The target is 6,7-dimethyl-8-ribityllumazine synthase from Erythrobacter litoralis, an enzyme of riboflavin biosynthesis. The site is a mostly helical surface where hydrophobic side chains lie among charged ones.

Target sequence: MARFLIVEARFYDHLNDMLVAGARAALEAEGHEAEVLTVPGALEVPGAIAMAAENGEFDGFVAIGVVIRGETYHFEIVAGESARGILALTMDGIAIGNGILTTENEEQALERADPARKDKGGEAAKAAIALLKLQDRFGA

Starting minibinder: GVTEDDIIDFADDDDDDDDFAAFVDLILEYADGAKTERERRFAIYALQLYPYLDSEEVAEFLRAFAQ

Co-folded model of the target and the binder:
């Protein structure tokens, strides 16, 4: 049993609910605990994870959010820099599944968020679990 | 054993009908044989990208990493 922190940028309540539900379901199916932390936006997600990882309370992380082109003024910066920050932390040994959707429109985001469809929240959680297993294997 | 090409081919072939559990199994098997830091980073990179990108994008990024 491991403890995960779901760090979410909650801009679209119904989509975030679906992503969080998928992530929780995947974590709980493996017997893990999940806590949720909400941050102002996707750019704040990597920093919040880094700070939470420092205190040793959590074993892994799931990043959740939705960034839709045309509705986010600086879409490329928000999508690109949040993903870059998450990848950098992951390569430093923090187990993070990236479930921040970056899509062209709301229909694409709905398809990806829905646990009965692409379930990207669940996949992000499963990636976090797998990364935690790799930490153990690689001696991190 | 599982090679980087096997992982790339899986991502390239596994379009919208994602079998993420199979992908994870391939990565974990690849990691069993990983002996260098580069090989270990490839495994971590693949797992980080898969849920974030579409399958075709994952294959593209992994090809770039492998070079």
């Amino acid at each position: 049993m491991a403890r995960f922190l779901i760090v979410e940028a909650r801009f679209y309540d119904h989509l975030n609910d679906m992503l969080v539900a998928g992530a929780r379901a995947a974590l709980e199916a493996e017997g893990h605990e999940a806590e949720v932390l909400t941050v102002p936006g996707a750019l704040e997600v990597p920093g919040a994870i880094a700070m939470a990882a420092e205190n040793g309370e959590f074993d892994g992380f799931v990043a959740i959010g939705v960034v839709i082109r045309g509705e986010t003024y600086h879409f490329e910066i928000v999508a690109g820099e949040s993903a870059r920050g998450i990848l950098a932390l992951t390569m430093d040994g923090i187990a993070i599944g990236n479930g921040i959707l970056t899509t062209e429109n709301e229909e694409q985001a709905l398809e990806r968020a829905d646990p009965a469809r692409k379930d990207k929240g669940g996949e992000a959680a499963k990636a976090a679990i797998a990364l935690l297993k790799l930490q153990d294997r690689f001696g991190a | 054993g599982v090679t980087e090409d096997d992982i790339i081919d899986f991502a390239d072939d596994d379009d919208d009908d994602d079998d993420f559990a199979a992908f994870v199994d391939l990565i974990l098997e690849y990691a069993d044989g990983a002996k260098t830091e580069r090989e270990r980073r490839f495994a971590i990179y693949a797992l980080q990208l898969y849920p974030y990108l579409d399958s075709e994008e994952v294959a593209e990024f992994l090809r770039a990493f492998a070079q």

Nothing here has been made or assayed; structures and outcomes alike are computed. Each mutant is compared with the baseline, the best design so far. Binder positions run from 1 to 67, and every higher-numbered residue belongs to the target.

Is E4A with P51F expected to increase affinity for the target? No; a decrease is expected. The binder's Pro51 rests against target Glu123, Ala124 and Ala127, but phenylalanine keeps only Glu123, and binder Gln48 loses its hydrogen bond to the Ile96 backbone. Position 4 makes no lasting contact, so the bulky ring is the likelier cause.

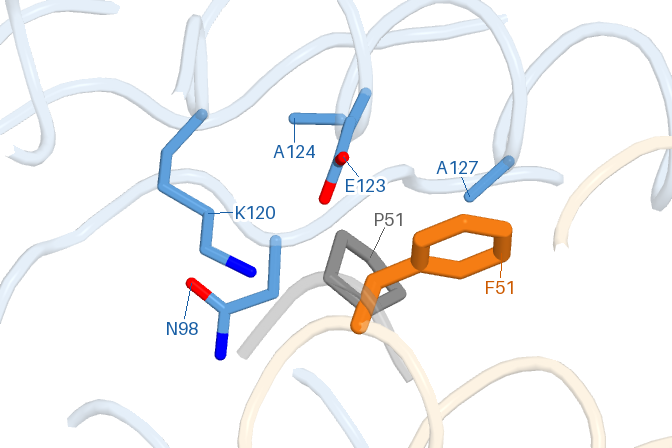
P51F beside Glu123, Ala124 and Ala127, with the old side chain gray, the new one orange and target residues blue. Only one of the repeated predictions is pictured each time, with dashes for its possible hydrogen bonds; a bond that most other predictions lack is treated as absent in the text.

What do F20D, L47F and Y50K do to binding? They are predicted to weaken it greatly, and the mutant cannot be placed reliably. In the baseline, Phe20 lies on target Glu123, Lys126 and Ala127, Leu47 meets Ala130, Leu131 and Leu134, and Tyr50 grazes Lys120. An acid near Glu123 or crowding at position 47 could be responsible.

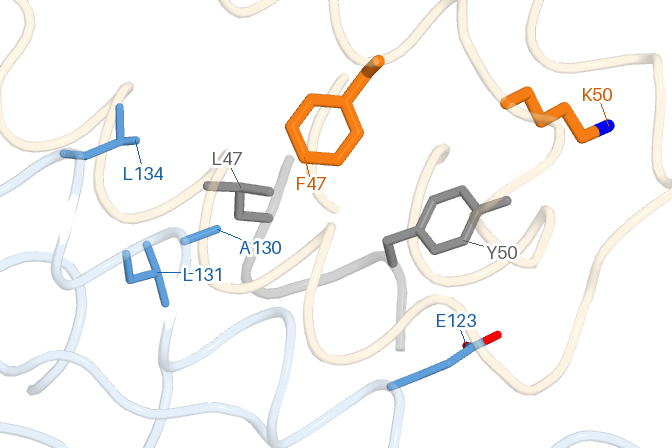
L47F and Y50K, overlaid on the baseline pose, near target Glu123, Ala130, Leu131 and Leu134.

True or false: A31Q with G33N strengthens binding. False; predicted binding gets much weaker, with no dependable pose. The binder's Ala31 sits against target Phe138, and Gly33 just reaches Arg137. Larger residues may not fit at this end of the binder's second helix.

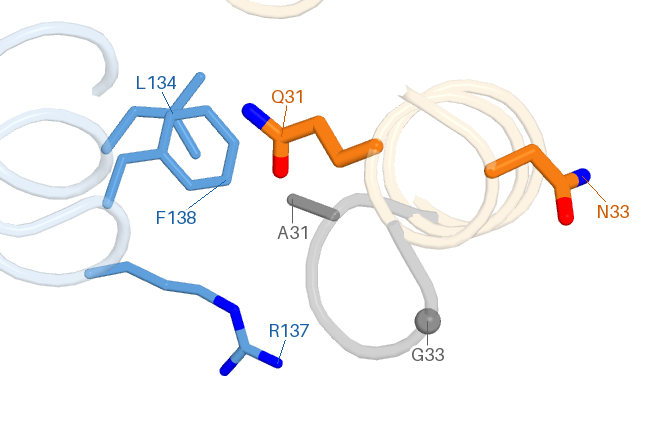
A31Q and G33N, overlaid on the baseline pose, near target Leu134, Arg137 and Phe138.

Gain, loss or no change from A21D with P51V? A predicted gain, and this mutant becomes the baseline. Asp21 forms a salt bridge to target Lys126 where alanine had no steady partner. Val51 keeps proline's packing and adds a backbone hydrogen bond to Lys120, while neighboring Tyr52 gains a hydrogen bond to the Ala79 backbone and contact with Thr102. Either change could outweigh binder Val24's lost contact with Ala130.

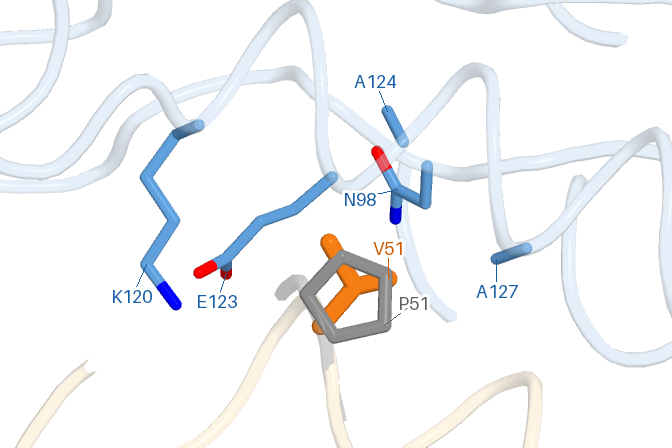
P51V among target Lys120, Glu123, Ala124 and Ala127.

True or false: I27P, A31V and R40K together alter binding very little. False; modelled binding deteriorates sharply, leaving the pose uncertain. In the baseline, Ile27 brushes target Leu134, and Ala31 and Arg40 both touch Phe138. Proline may break the second helix, and valine may crowd Phe138.

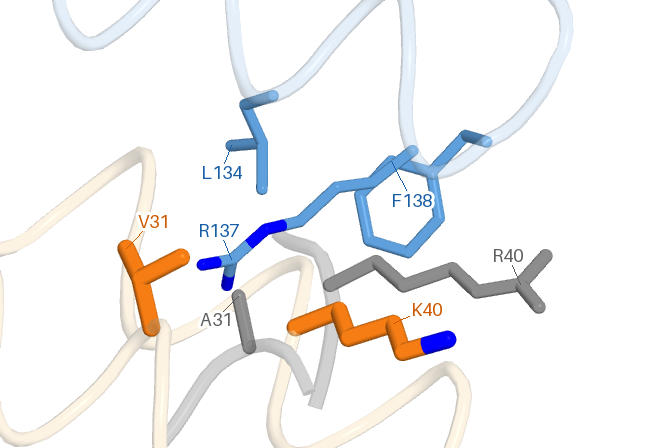
A31V and R40K near target Leu134, Arg137 and Phe138.

Is the effect of D16E, A31L and D32M on affinity positive, negative or null? Strongly negative, by prediction. Leu31 meets target Leu134 instead of Phe138, and Met32 gives up aspartate's salt bridge to Arg137, while position 16 stays out of contact. Binder Ile44 also loses Phe138, and Leu47 loses Leu134, suggesting that bulk at position 31 disturbs the surrounding packing.

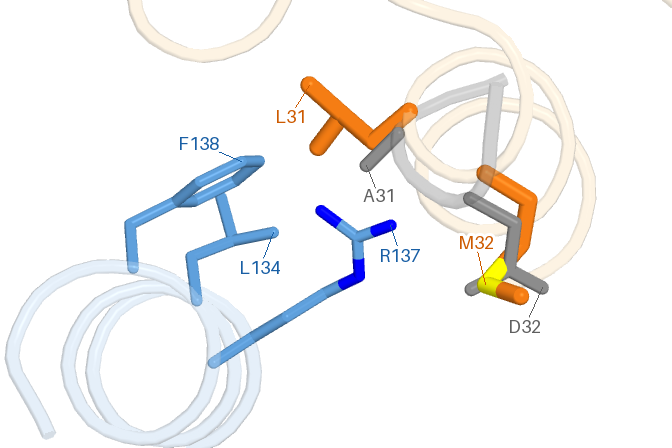
A31L and D32M near target Leu134, Arg137 and Phe138.

Is F10Y with Y52I expected to increase affinity? No; little change is expected, and the baseline stays. Ile52 keeps target Asn98 but loses tyrosine's contacts with Ala79, Ala83 and Thr102, which therefore seem dispensable. Neither residue at position 10 steadily touches the target.

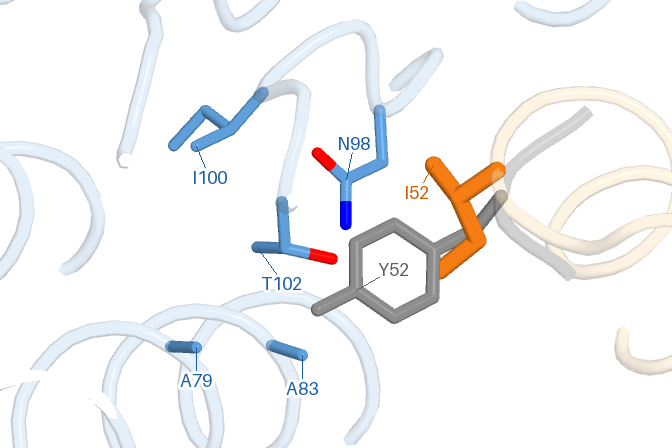
Y52I near target Ala79, Ala83, Asn98 and Thr102.

What does R41K with Y52F do to binding? Nothing notable; predicted binding holds steady, and neither change is kept. Lys41 still leans on target Met91, and Phe52 on Ala83 and Asn98. The lost hydrogen bonds to the Met91 and Ala79 backbones apparently count for little.

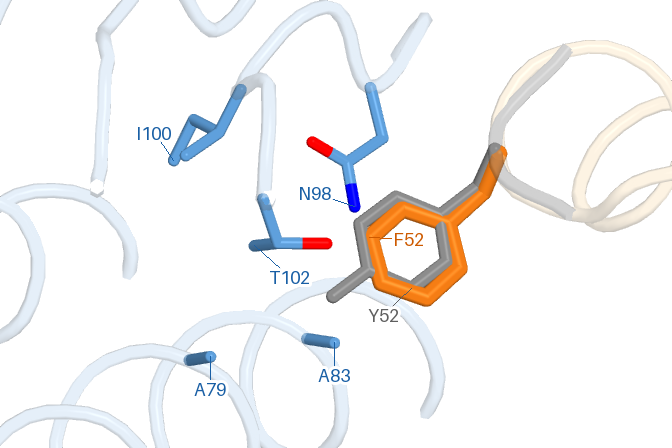
Y52F near target Ala79, Ala83, Asn98 and Thr102.

True or false: L28E with Y45F strengthens binding. False; computed binding gets weaker. Leu28 rests on target Leu134 and makes a backbone hydrogen bond to Arg137, whereas glutamate only skims Ala130, Lys133 and Arg137. Phe45 preserves tyrosine's contacts with Leu87 and Met91, so the loss probably comes from putting a charge in place of hydrophobic packing.

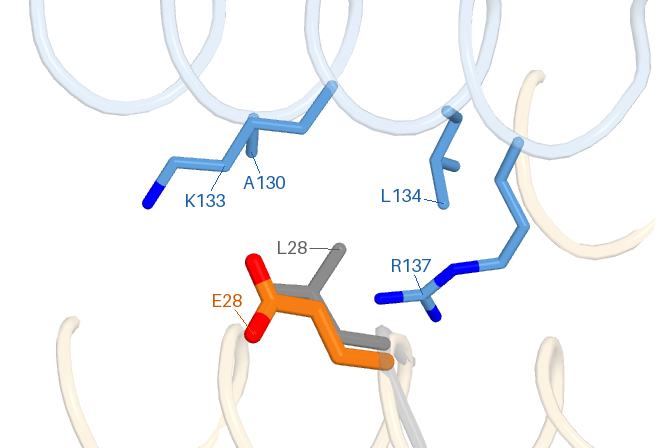
L28E near target Ala130, Lys133, Leu134 and Arg137.

Gain, loss or no change from D17E with D32Q? Essentially no change is predicted, so the baseline stands. Position 17 loses its salt bridge to target Lys118, and position 32 trades its bridge to Arg137 for a backbone hydrogen bond. These ion pairs may add little because water competes for the charges.

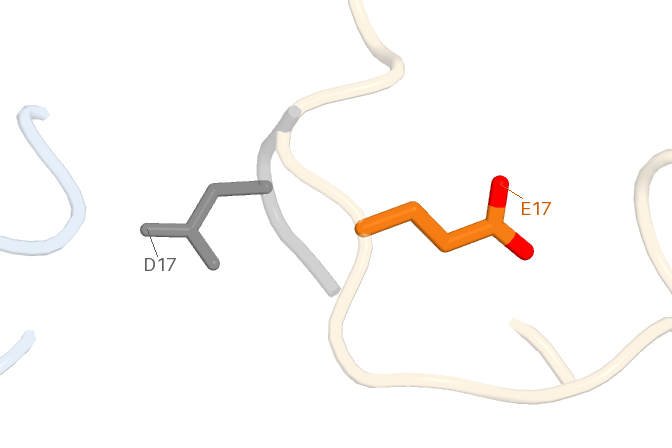
D17E, with the old binder overlaid on the new pose and no target residue near enough to draw.

True or false: A11L with R40Q makes very little difference to binding. False; predicted binding improves, and both changes are carried forward. Gln40 touches target Phe138 as arginine did, and Leu11 makes no lasting target contact. Binder Ala34 now reaches Phe138 too, while Tyr52 leaves Thr102. Closer packing around Phe138 may help, but neither change can be credited alone.

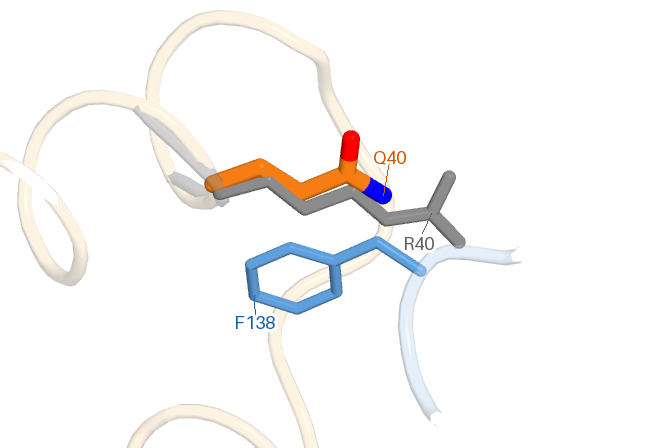
R40Q beside target Phe138.

Is the effect of L28I, A31M and I44A positive, negative or null? The predicted effect is strongly negative, and no trustworthy pose emerges. In the baseline, Ile44 nestles among target Met91, Leu131 and Phe138, a space alanine probably cannot fill. Enlarging Ala31 against Phe138, or reshaping Leu28 against Lys133 and Leu134, may also hurt.

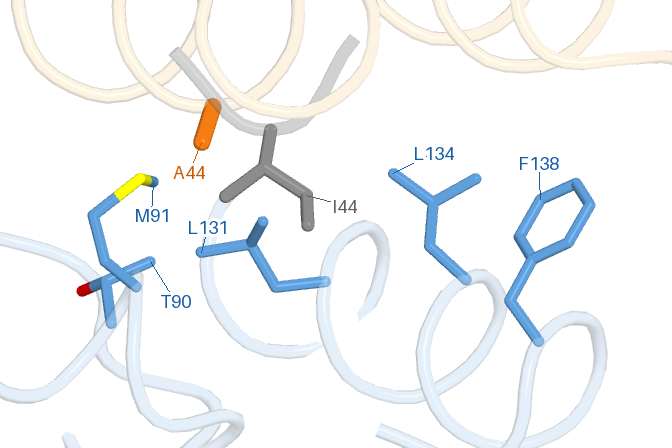
I44A among target Met91, Leu131, Leu134 and Phe138.

Is D18A with Y52I expected to raise affinity? No; it is expected to stay about the same, and neither change is adopted. Position 18 has no steady target partner. Ile52 again holds Asn98 while losing Ala79 and Ala83, further suggesting that the ring is optional.

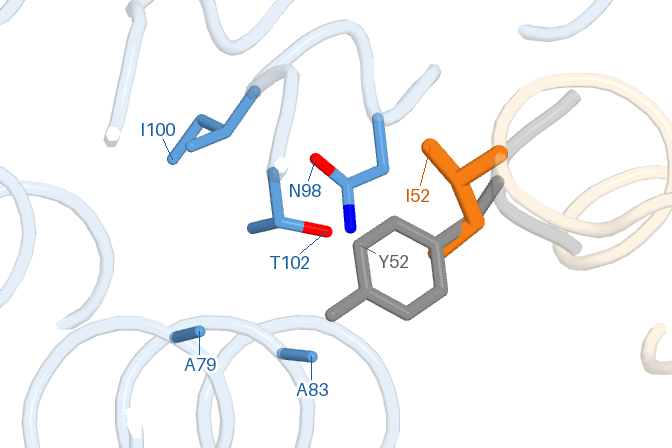
Y52I beside target Ala79, Ala83 and Asn98.

What does I44K with V51L do to binding? It weakens predicted binding greatly. Lys44 loses target Phe138 and brings a charge beside hydrophobic Met91 and Leu131, which is probably costly. Leu51 still meets Glu123 and Ala124 but lacks the backbone hydrogen bond to Lys120, so it may share the blame.

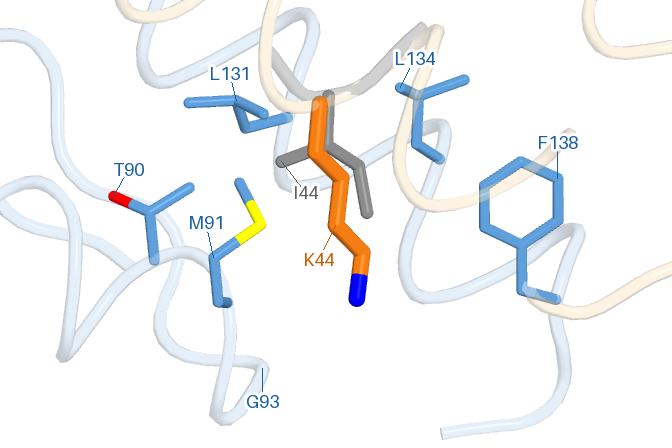
I44K among target Met91, Leu131, Leu134 and Phe138.

True or false: Q48A with E56K strengthens binding. False; modelled binding is essentially unchanged, and the baseline remains. Ala48 only grazes target Leu87 and Thr90, losing glutamine's hydrogen bonds to Thr90 and the Ile96 backbone. Position 56 stays out of contact. Binder Val51 loses its Lys120 bond but reaches Asn98, and Arg41 gains a hydrogen bond to the Met91 backbone, perhaps compensating.

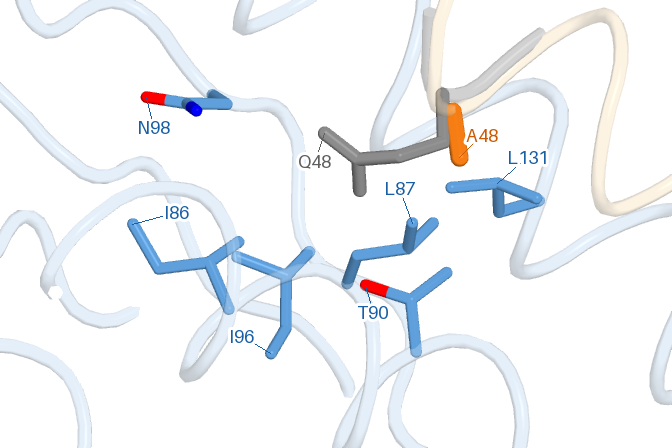
Q48A near target Leu87, Thr90 and Ile96.

Gain, loss or no change from F10Y with Y50A? A computed gain, so both enter the baseline. Position 10 remains off the interface, and Ala50, like tyrosine, only brushes target Lys120. Binder Asp21 adds packing against Lys126. Since F10Y brought no gain alongside Y52I, Y50A is the likelier contributor, though the contacts explain little.

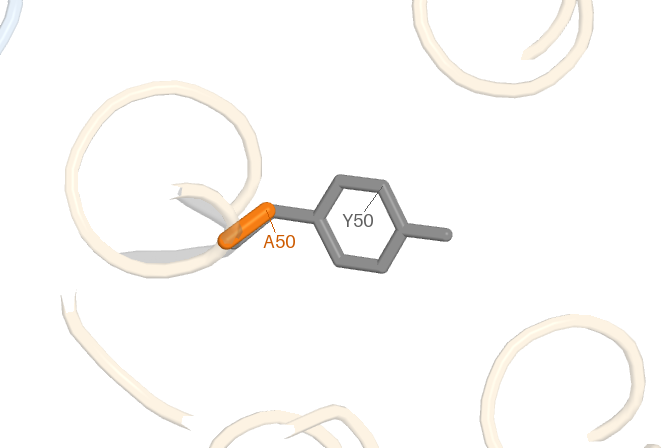
Y50A, with no target residue close enough to show.

True or false: I27V, K35E and A64R leave binding much as it is. False; predicted binding improves, and all three are kept. None of these positions steadily contacts the target, before or after. Binder Leu49 gains contact with Leu87 and Tyr52 regains Thr102, so the effect may be indirect, and its source is unclear.

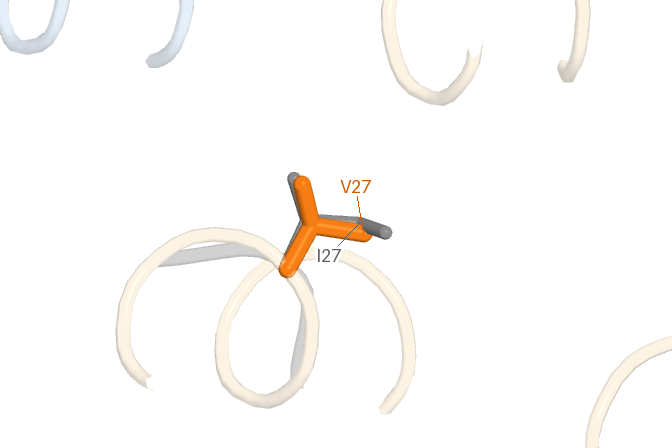
I27V, with no target residue within drawing range.

This last mutant is the best overall and is predicted to bind far better than the start. It carries F10Y, A11L, A21D, I27V, K35E, R40Q, Y50A, P51V and A64R.

Final sequence: GVTEDDIIDYLDDDDDDDDFDAFVDLVLEYADGAETEREQRFAIYALQLAVYLDSEEVAEFLRRFAQ

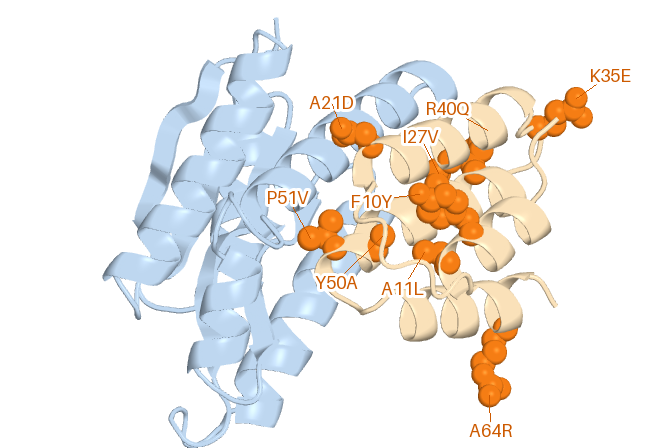
The final complex, with the target pale blue, the binder pale orange and side chains that differ from the start as orange spheres.

The predictions favor a binder whose second and third helices cover the target's hydrophobic surface with closely fitting side chains. Leu28 and Leu47 lie over target Ala130 and Leu134, Ile44 sits among Met91, Leu131 and Phe138, and an aromatic residue at 45 meets Leu87 and Met91. Around target Phe138, they favor small Ala31, accompanied by Ala34 and Gln40. Toward Glu123 and Lys126, they favor Phe20, an acid at 21 to pair with the lysine, compact valine at 51 and probably a small residue at 50. The polar contacts at binder positions 17, 32, 41, 48 and 52 appear more negotiable.

Because every mutant combines changes, lessons about single positions remain inferences. Within that limit, the predictions argue against charge at 20, 28 or 44, a tiny residue at 44, anything larger than alanine at 31, extra bulk at 47 or 51, and proline within the second helix.